# Fitting a nanobody to a helical face of RecX

A lone phenylalanine marks one edge of this binding site on the regulatory protein RecX from a Phycisphaerae bacterium. Beyond it lies a mostly helical surface of small and nonpolar side chains, interspersed with polar and charged ones. The binder is a nanobody of 117 residues.

The target sequence, which may be a single domain of the protein: MIAKIQLGEVKQECFDAAIRLLESRLHSRAELQRKLGRKEFGGVVIGAVLDDLTRLNYIDDARFAATKALTAAQRKQHGPRRAMLELAKAGVTGETARRAVENVYEVTDSLFIARQLAQKRAERLRKLDPIVARRRLAGMLLRRGFEYETIRPVIDEVLGDVQDGTSSD

The starting nanobody: QVQLQESGGGLVQPGGSLRLSCAASGSISSDYAMGWYRQAPGKQREPVAISYPGGSTSYAEPVKGRFTISRDNAQNKVYLQMNSLKPEDTAVYYCWLLILSSVTLSWGQGTQVTVSS

A model of the two together, with the target as the first chain:
């Protein structure tokens, strides 16, 4: 009896703490679990609160993943591999992460984003030796999480074809 | 679940303007992104413009400065204002909608835009 009353009060405090965190932004279940743990709530209490928040639709890892992948594409100009990595850091993996990244990058197409990044740098890169410019642009796009199949045509489009006259004329 | 209907396509002279509309029917209870793709004869689909949750936008390079995407959240509509049209803009234009909570992507049927003298 006393233990149930004490758990109810602690659970309410944990719930209120989670609501305050959610007022600032969306969180994944794993992010809330970590933050509530740092506030020294017990794991049983945290689990119960997170289950209630999920049932009440205050948290939803699918929505979190889609929102974070959109932000990755739009504001951070990341490719799909980097978006998957950032979701994994937030504790969202597997089918939930794959569905979000696949659907987001279907409409924000990796070529679209990589082209925008490359075009921002084009004037400066064209002042360099062509081999150096191509390597530098490729490295930048690779670090942002684009695949080689995306990187190569973007480089060719923005910096032009390599020697041997592969261009028309 | 969500159904999209484009309108506003047609035949226009080079340098002219058109305004495309896309109306989403059904109940949408979550944030969403909307946008436009186009497909010219014999070519793959390509992105045109994107309206993100929160009002930010992105444009494909060939249309920057000429096309403007906007949306009416009260009516769940997105618009594409196309100015200074060129023959290269001739394509079927498709709208799309991505609902974030269900991670559901919907496509419209397309509307023809033809730029020809």
């Amino acid at each position: 009896m006393i233990a149930k009353i004490q758990l109810g009060e602690v659970k309410q405090e944990c719930f209120d703490a989670a609501i305050r965190l959610l007022e600032s932004r969306l969180h994944s279940r794993a992010e809330l679990q970590r933050k509530l743990g740092r506030k020294e709530f017990g794991g049983v209490v945290i689990g119960a609160v997170l289950d209630d928040l999920t049932r009440l639709n205050y948290i939803d890892d699918a929505r979190f993943a889609a929102t974070k992948a959109l932000t990755a594409a739009q504001r951070k100009q990341h490719g799909p591999r980097r978006a998957m990595l950032e979701l994994a850091k937030a504790g969202v993996t597997g089918e939930t992460a794959r569905r979000a990244v696949e659907n987001v990058y279907e409409v924000t197409d990796s070529l679209f984003i990589a082209r925008q990044l490359a075009q921002k740098r084009a004037e400066r890169l064209r002042k360099l030796d062509p081999i150096v410019a191509r390597r530098r642009l490729a490295g930048m796009l690779l670090r942002r999480g684009f695949e080689y199949e995306t990187i190569r045509p973007v480089i060719d489009e923005v910096l032009g074809d390599v020697q041997d006259g592969t261009s028309s004329d | 679940q969500v159904q999209l209907q484009e309108s506003g396509g047609g035949l226009v002279q080079p340098g002219g303007s058109l305004r495309l509309s896309c109306a989403a029917s059904g109940s949408i209870s979550s944030d969403y992104a909307m946008g436009w793709y186009r497909q010219a004869p014999g070519k793959q689909r390509e992105p045109v413009a994107i309206s993100y949750p929160g009002g930010s936008t992105s444009y494909a390079e060939p249309v920057k400065g000429r096309f403007t995407i906007s949306r009416d959240n009260a009516q769940n509509k997105v618009y594409l204002q196309m100015n200074s049209l060129k023959p290269e803009d001739t394509a079927v234009y498709y709208c799309w909608l991505l609902i974030l909570s269900s991670v559901t992507l919907s496509w419209g049927q397309g509307t023809q835009v033809t730029v020809s003298s």

Every structure and outcome here is computed, and none is measured. Residues are numbered sequentially along each chain, not by an antibody scheme. Each trial makes one swap in the baseline, meaning the best design so far.

At the start, the binder's framework lies against the target's V107 and that phenylalanine, F112. Its CDR2 loop meets target L70, Q74 and T108, while CDR3 reaches across the helices that carry target A66 and N103.

## CDR3 beside the target's A66 and L70

Q: The binder's L100 rests on target A66 and L70. What happens with L100F, which puts an aromatic ring there?

A: The modelled interface deteriorates, so the baseline stays. F100 touches target R63, A66, T67 and L70 and forms a backbone-to-backbone hydrogen bond with R63, while binder S58 picks up target Q74. However, CDR2 loses the contacts of I50 with target T108 and P53 with target L70, along with the hydrogen bond from S56 to target Q74. The ring may make room for itself at that loop's expense.

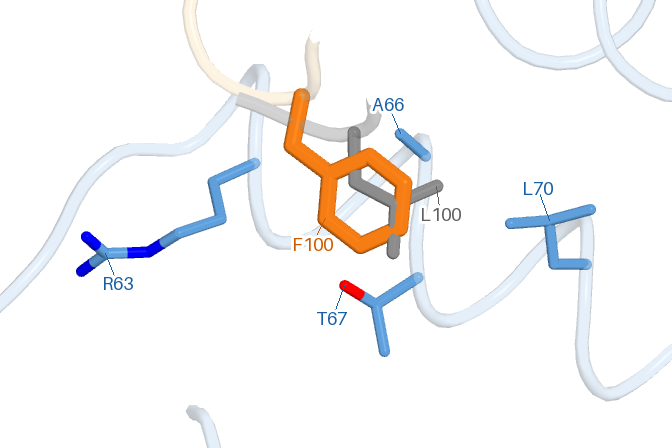
L100F beside target R63, A66, T67 and L70, with the old side chain in gray, the new one in orange and target residues in blue. Dashes in these pictures mark polar contacts in a single prediction; the discussion ignores those that don't recur across predictions.

Q: How does L100R fare, replacing the same leucine on target A66 and L70 with a long, positive side chain?

A: It underperforms badly in silico and is dropped. The model cannot place this binder with confidence, so there are no contacts to interpret. A charge on a nonpolar patch, close to target R63, is a plausible liability.

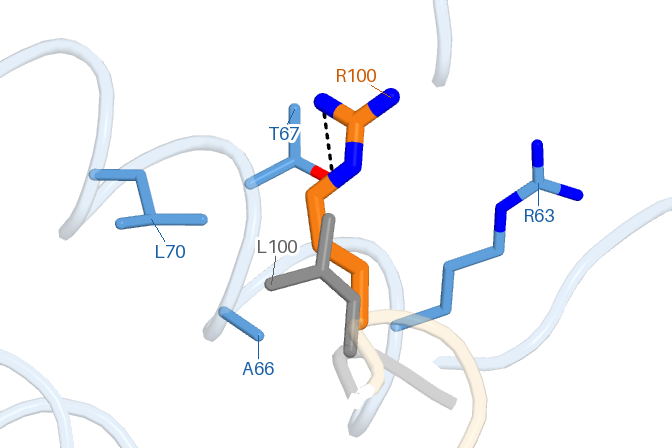
L100R, shown with target R63, A66, T67 and L70.

Q: L100I offers target A66 and L70 an isomer of the leucine they touch. Does the difference matter?

A: Predicted affinity is lower, and leucine stays. I100 still lies against both residues, so the contacts do not explain the loss. Isoleucine branches closer to the backbone, which may suit the loop's shape less well.

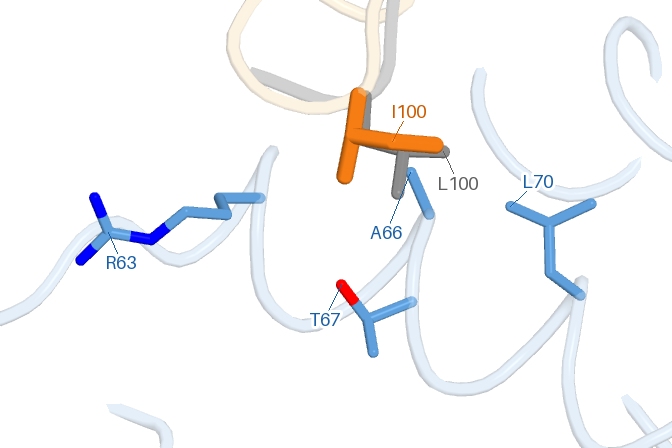
L100I, shown with target R63, A66, T67 and L70.

## CDR3 along the helix bearing the target's N103

Q: The binder's V103 touches target A62, R99, A100 and N103, and its backbone hydrogen-bonds to R99 and N103. What does trimming it with V103A do?

A: The modelled interface improves, and V103A joins the baseline. A103 keeps only the packing on target A100 and the backbone bond to target N103, and binder S102 loses its backbone bond to target R99. Fewer contacts can evidently go with a better prediction. Perhaps valine crowds this spot, and a methyl group lets the loop settle.

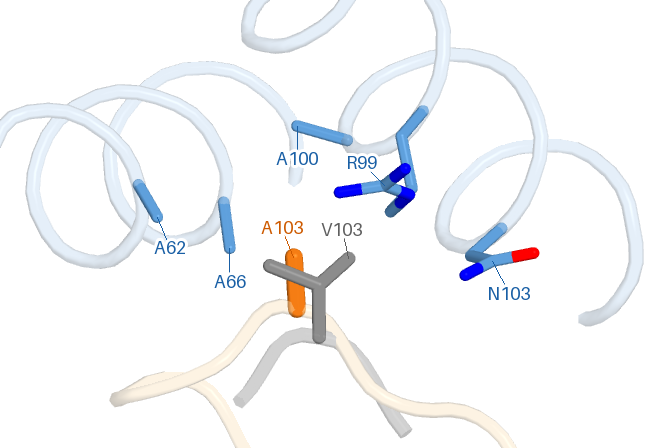
V103A among target A62, A66, R99, A100 and N103.

Q: The binder's L105 lies across target N103, E106 and V107. What comes of L105R, which sets a positive charge beside that glutamate?

A: The design is much less likely to bind, by the model, and the swap is discarded. R105 does form a salt bridge with target E106 and a hydrogen bond with target N103. Yet it no longer packs on target V107, binder A103 leaves target A100, and binder W107 leaves target E106. The new polar bonds, which must compete with water, probably cannot repay that lost packing.

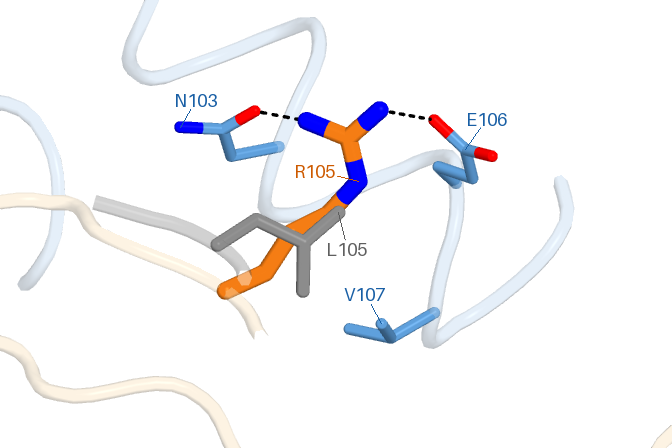
L105R next to target N103, E106 and V107.

Q: The binder's L98 sits on target V104. Where does L98I, which just moves a methyl branch, leave the design?

A: It comes out far behind in the prediction, so L98 remains. I98 still touches target V104, but contacts shift elsewhere. Binder D31 gains a salt bridge with target R63, and binder Y37 gains hydrogen bonds to the backbone of target V107 and D109. Meanwhile binder P53 and L100 both lose target L70, and binder S56 loses its bond to target Q74. This suggests that the shape of residue 98 helps set how the whole nanobody sits.

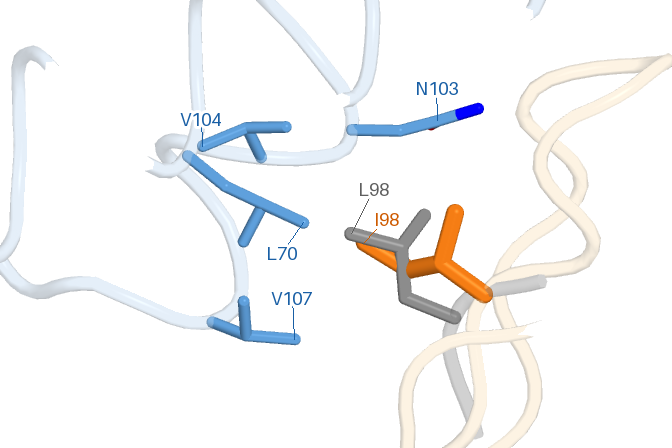
L98I, shown with target L70, N103, V104 and V107.

## CDR1 and CDR2 at the margins

Q: In CDR1, the binder's A33 only grazes target L70. What is the effect of lengthening it with A33L?

A: Predicted affinity falls, and the baseline keeps alanine. L33 reaches target L70, but binder P53 loses its contact with that same residue. The larger side chain seems to displace an existing partner.

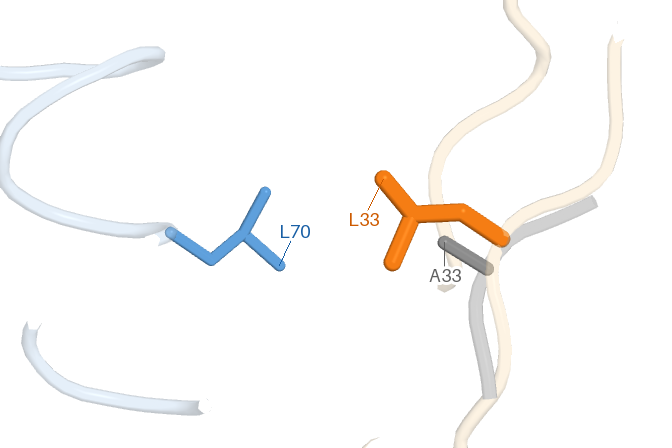
A33L beside target L70.

Q: In CDR2, the binder's Y59 brushes target F112. What follows when Y59S removes the ring?

A: This variant underperforms in silico and is set aside. S59 has no lasting contact with the target, and binder W107 loses target E106. The contacts give no clear cause, though the tyrosine may help support the nanobody's own surface.

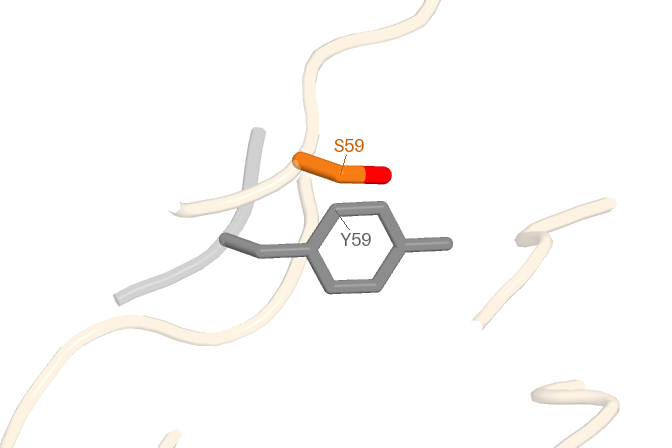
Y59S, with no target residue near enough to be drawn.

## The CDR3 turn, from the target's D60 to L70

Q: The binder's S101 makes only glancing contact with target D60, A62 and R63. How does the negative charge of S101E play out?

A: The design comes out behind in the prediction, and serine stays. E101 skims the same residues without forming a salt bridge to target R63. Repulsion from target D60 may contribute, or the side chain may simply be too long for the turn.

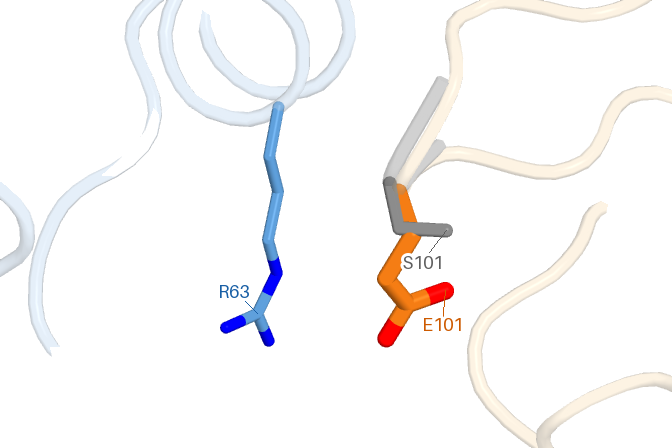
S101E near target R63.

Q: With V103A in the baseline, binder L100 still rests on target A66 and L70. What does L100R do in this setting?

A: Predicted affinity is much lower, and the swap is again rejected. This time the model places R100 against target A66, T67 and L70, and binder L98 also reaches L70. The arginine finds no salt bridge or hydrogen bond on the target, so the likely cost is an unpaired charge on a largely nonpolar patch.

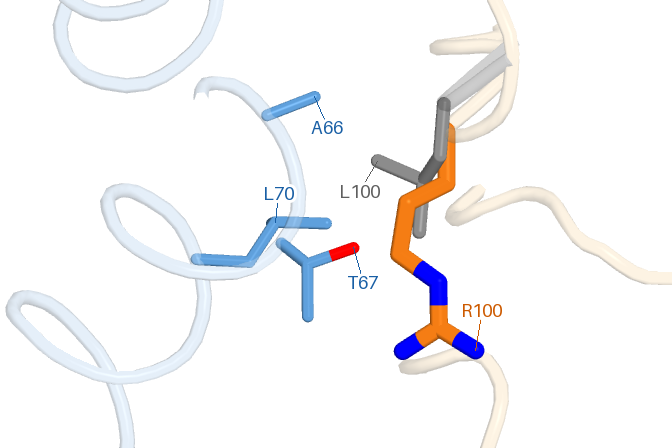
L100R against target A66, T67 and L70.

Q: The binder's S102 has no consistent contact with the target in this baseline. What happens when S102G removes its side chain?

A: The variant outperforms the baseline in silico and replaces it, carrying V103A+S102G forward. G102 only skims target D60, A62, R63 and R99, but neighbouring S101 now hydrogen-bonds to target D60. Binder L100 lets go of target L70 while keeping A66. Glycine allows backbone angles that other residues resist, which may let the turn bring S101 into position.

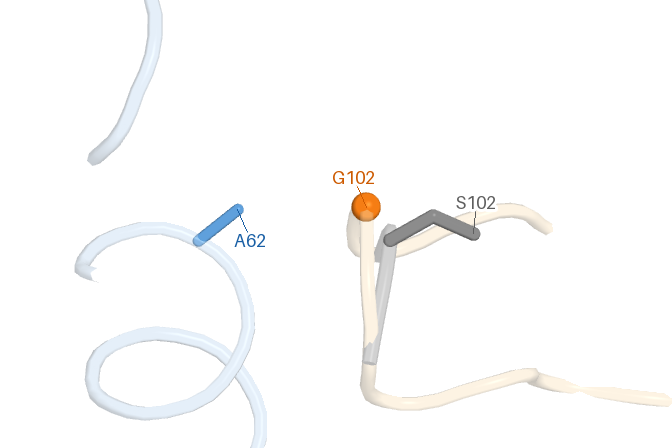
S102G near target A62.

Q: Binder G102 now lies lightly against target D60, A62, R63 and R99. What does the long, flexible side chain of G102M bring?

A: The modelled interface deteriorates, so glycine is retained. M102 merely grazes target A62, and the bond from binder S101 to target D60 disappears. Methionine appears to alter the turn without finding a pocket to fill.

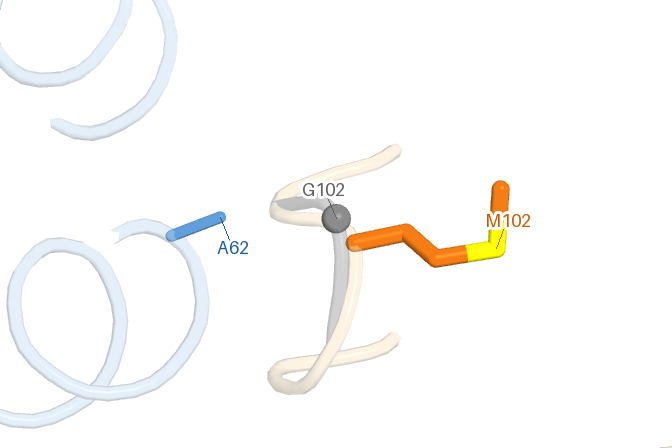
G102M near target A62.

Q: And G102T, which gives that glycine beside target D60, A62, R63 and R99 a short, polar branch?

A: By the model it is less likely to bind, and the baseline is unchanged. The T102 backbone bonds to target R99 and binder L100 regains target L70, but binder S101 again loses target D60. Serine, methionine and threonine at 102 all lack that bond and all trail glycine, which supports the idea that the turn needs glycine's freedom.

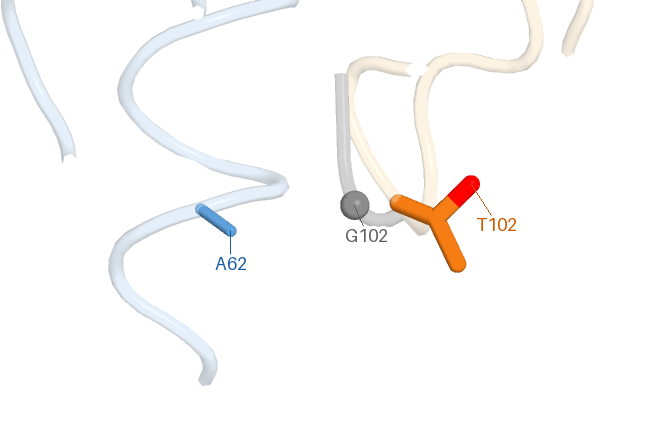
G102T near target A62.

Q: Binder S101 hydrogen-bonds to target D60. How does S101N, with an amide in place of the hydroxyl, compare?

A: It comes out behind in the prediction and is not kept. N101 only brushes target N57, D60 and R63, and the hydrogen bond is gone. Together with the glutamate result, this suggests that the position suits a short polar side chain.

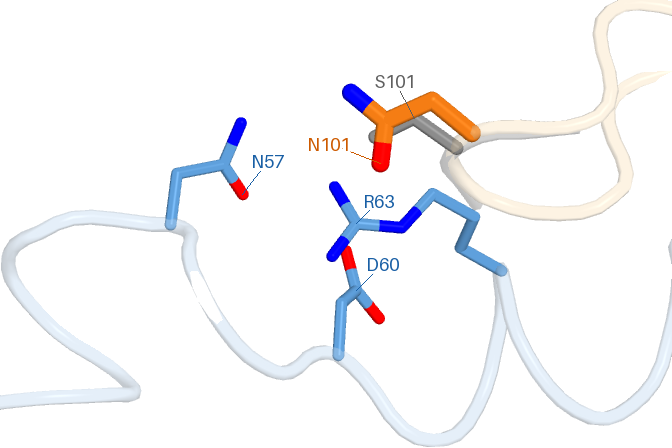
S101N near target N57, D60 and R63.

Q: Binder L100 now packs only on target A66. What is the result of removing its side chain with L100G?

A: The design is far less likely to bind, by the model, so leucine stays. G100 makes a backbone-to-backbone hydrogen bond with target R63 but leaves A66 uncovered. Since phenylalanine, isoleucine and arginine also fall short, leucine probably offers a particular match of size, shape and nonpolar character.

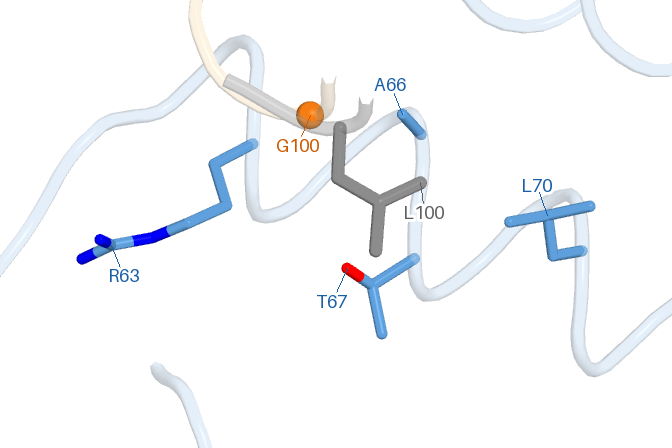
L100G, shown with target R63, A66, T67 and L70.

## What this face of RecX asks of a binder

The best design is V103A+S102G. It comes out far ahead of the starting nanobody in the prediction, and its interface is modelled with confidence.

Its sequence: QVQLQESGGGLVQPGGSLRLSCAASGSISSDYAMGWYRQAPGKQREPVAISYPGGSTSYAEPVKGRFTISRDNAQNKVYLQMNSLKPEDTAVYYCWLLILSGATLSWGQGTQVTVSS

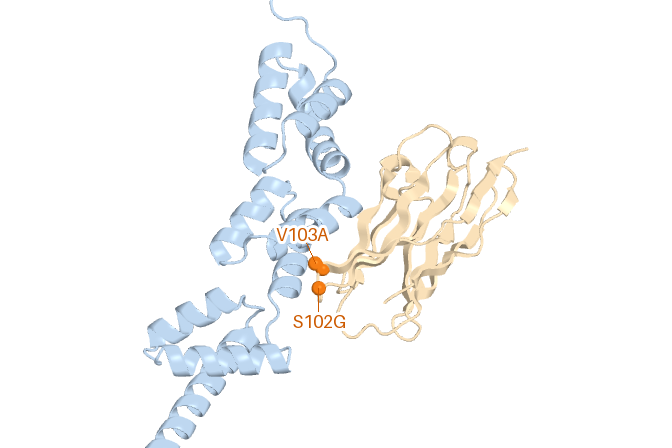
The whole final complex, with the target in pale blue, the binder in pale orange and the side chains that differ from the start as orange spheres.

The predictions favor leucines at binder positions 98, 100 and 105, covering target V104, A66 and V107 respectively. Between them they favor a compact turn: S101 to bond with target D60, glycine at 102, and alanine at 103 against target A100. The final model also has binder T104 hydrogen-bonded to target R99.

Other parts of the modelled interface are not tested by any swap. Binder Y37, W96 and W107 surround target V107, binder P47 meets target F112, and binder I50 meets target T108. Binder Y52, P53 and S56 hold the region of target L70 and Q74.

The predictions count against arginine at binder 100 or 105, isoleucine at 98 or 100, and either a ring or no side chain at 100. They also disfavor extra bulk at 33 and at 101 through 103, and trimming Y59 to serine. In these models, a well-fitted CDR3 is worth more than added contacts, even salt bridges, that cost packing elsewhere.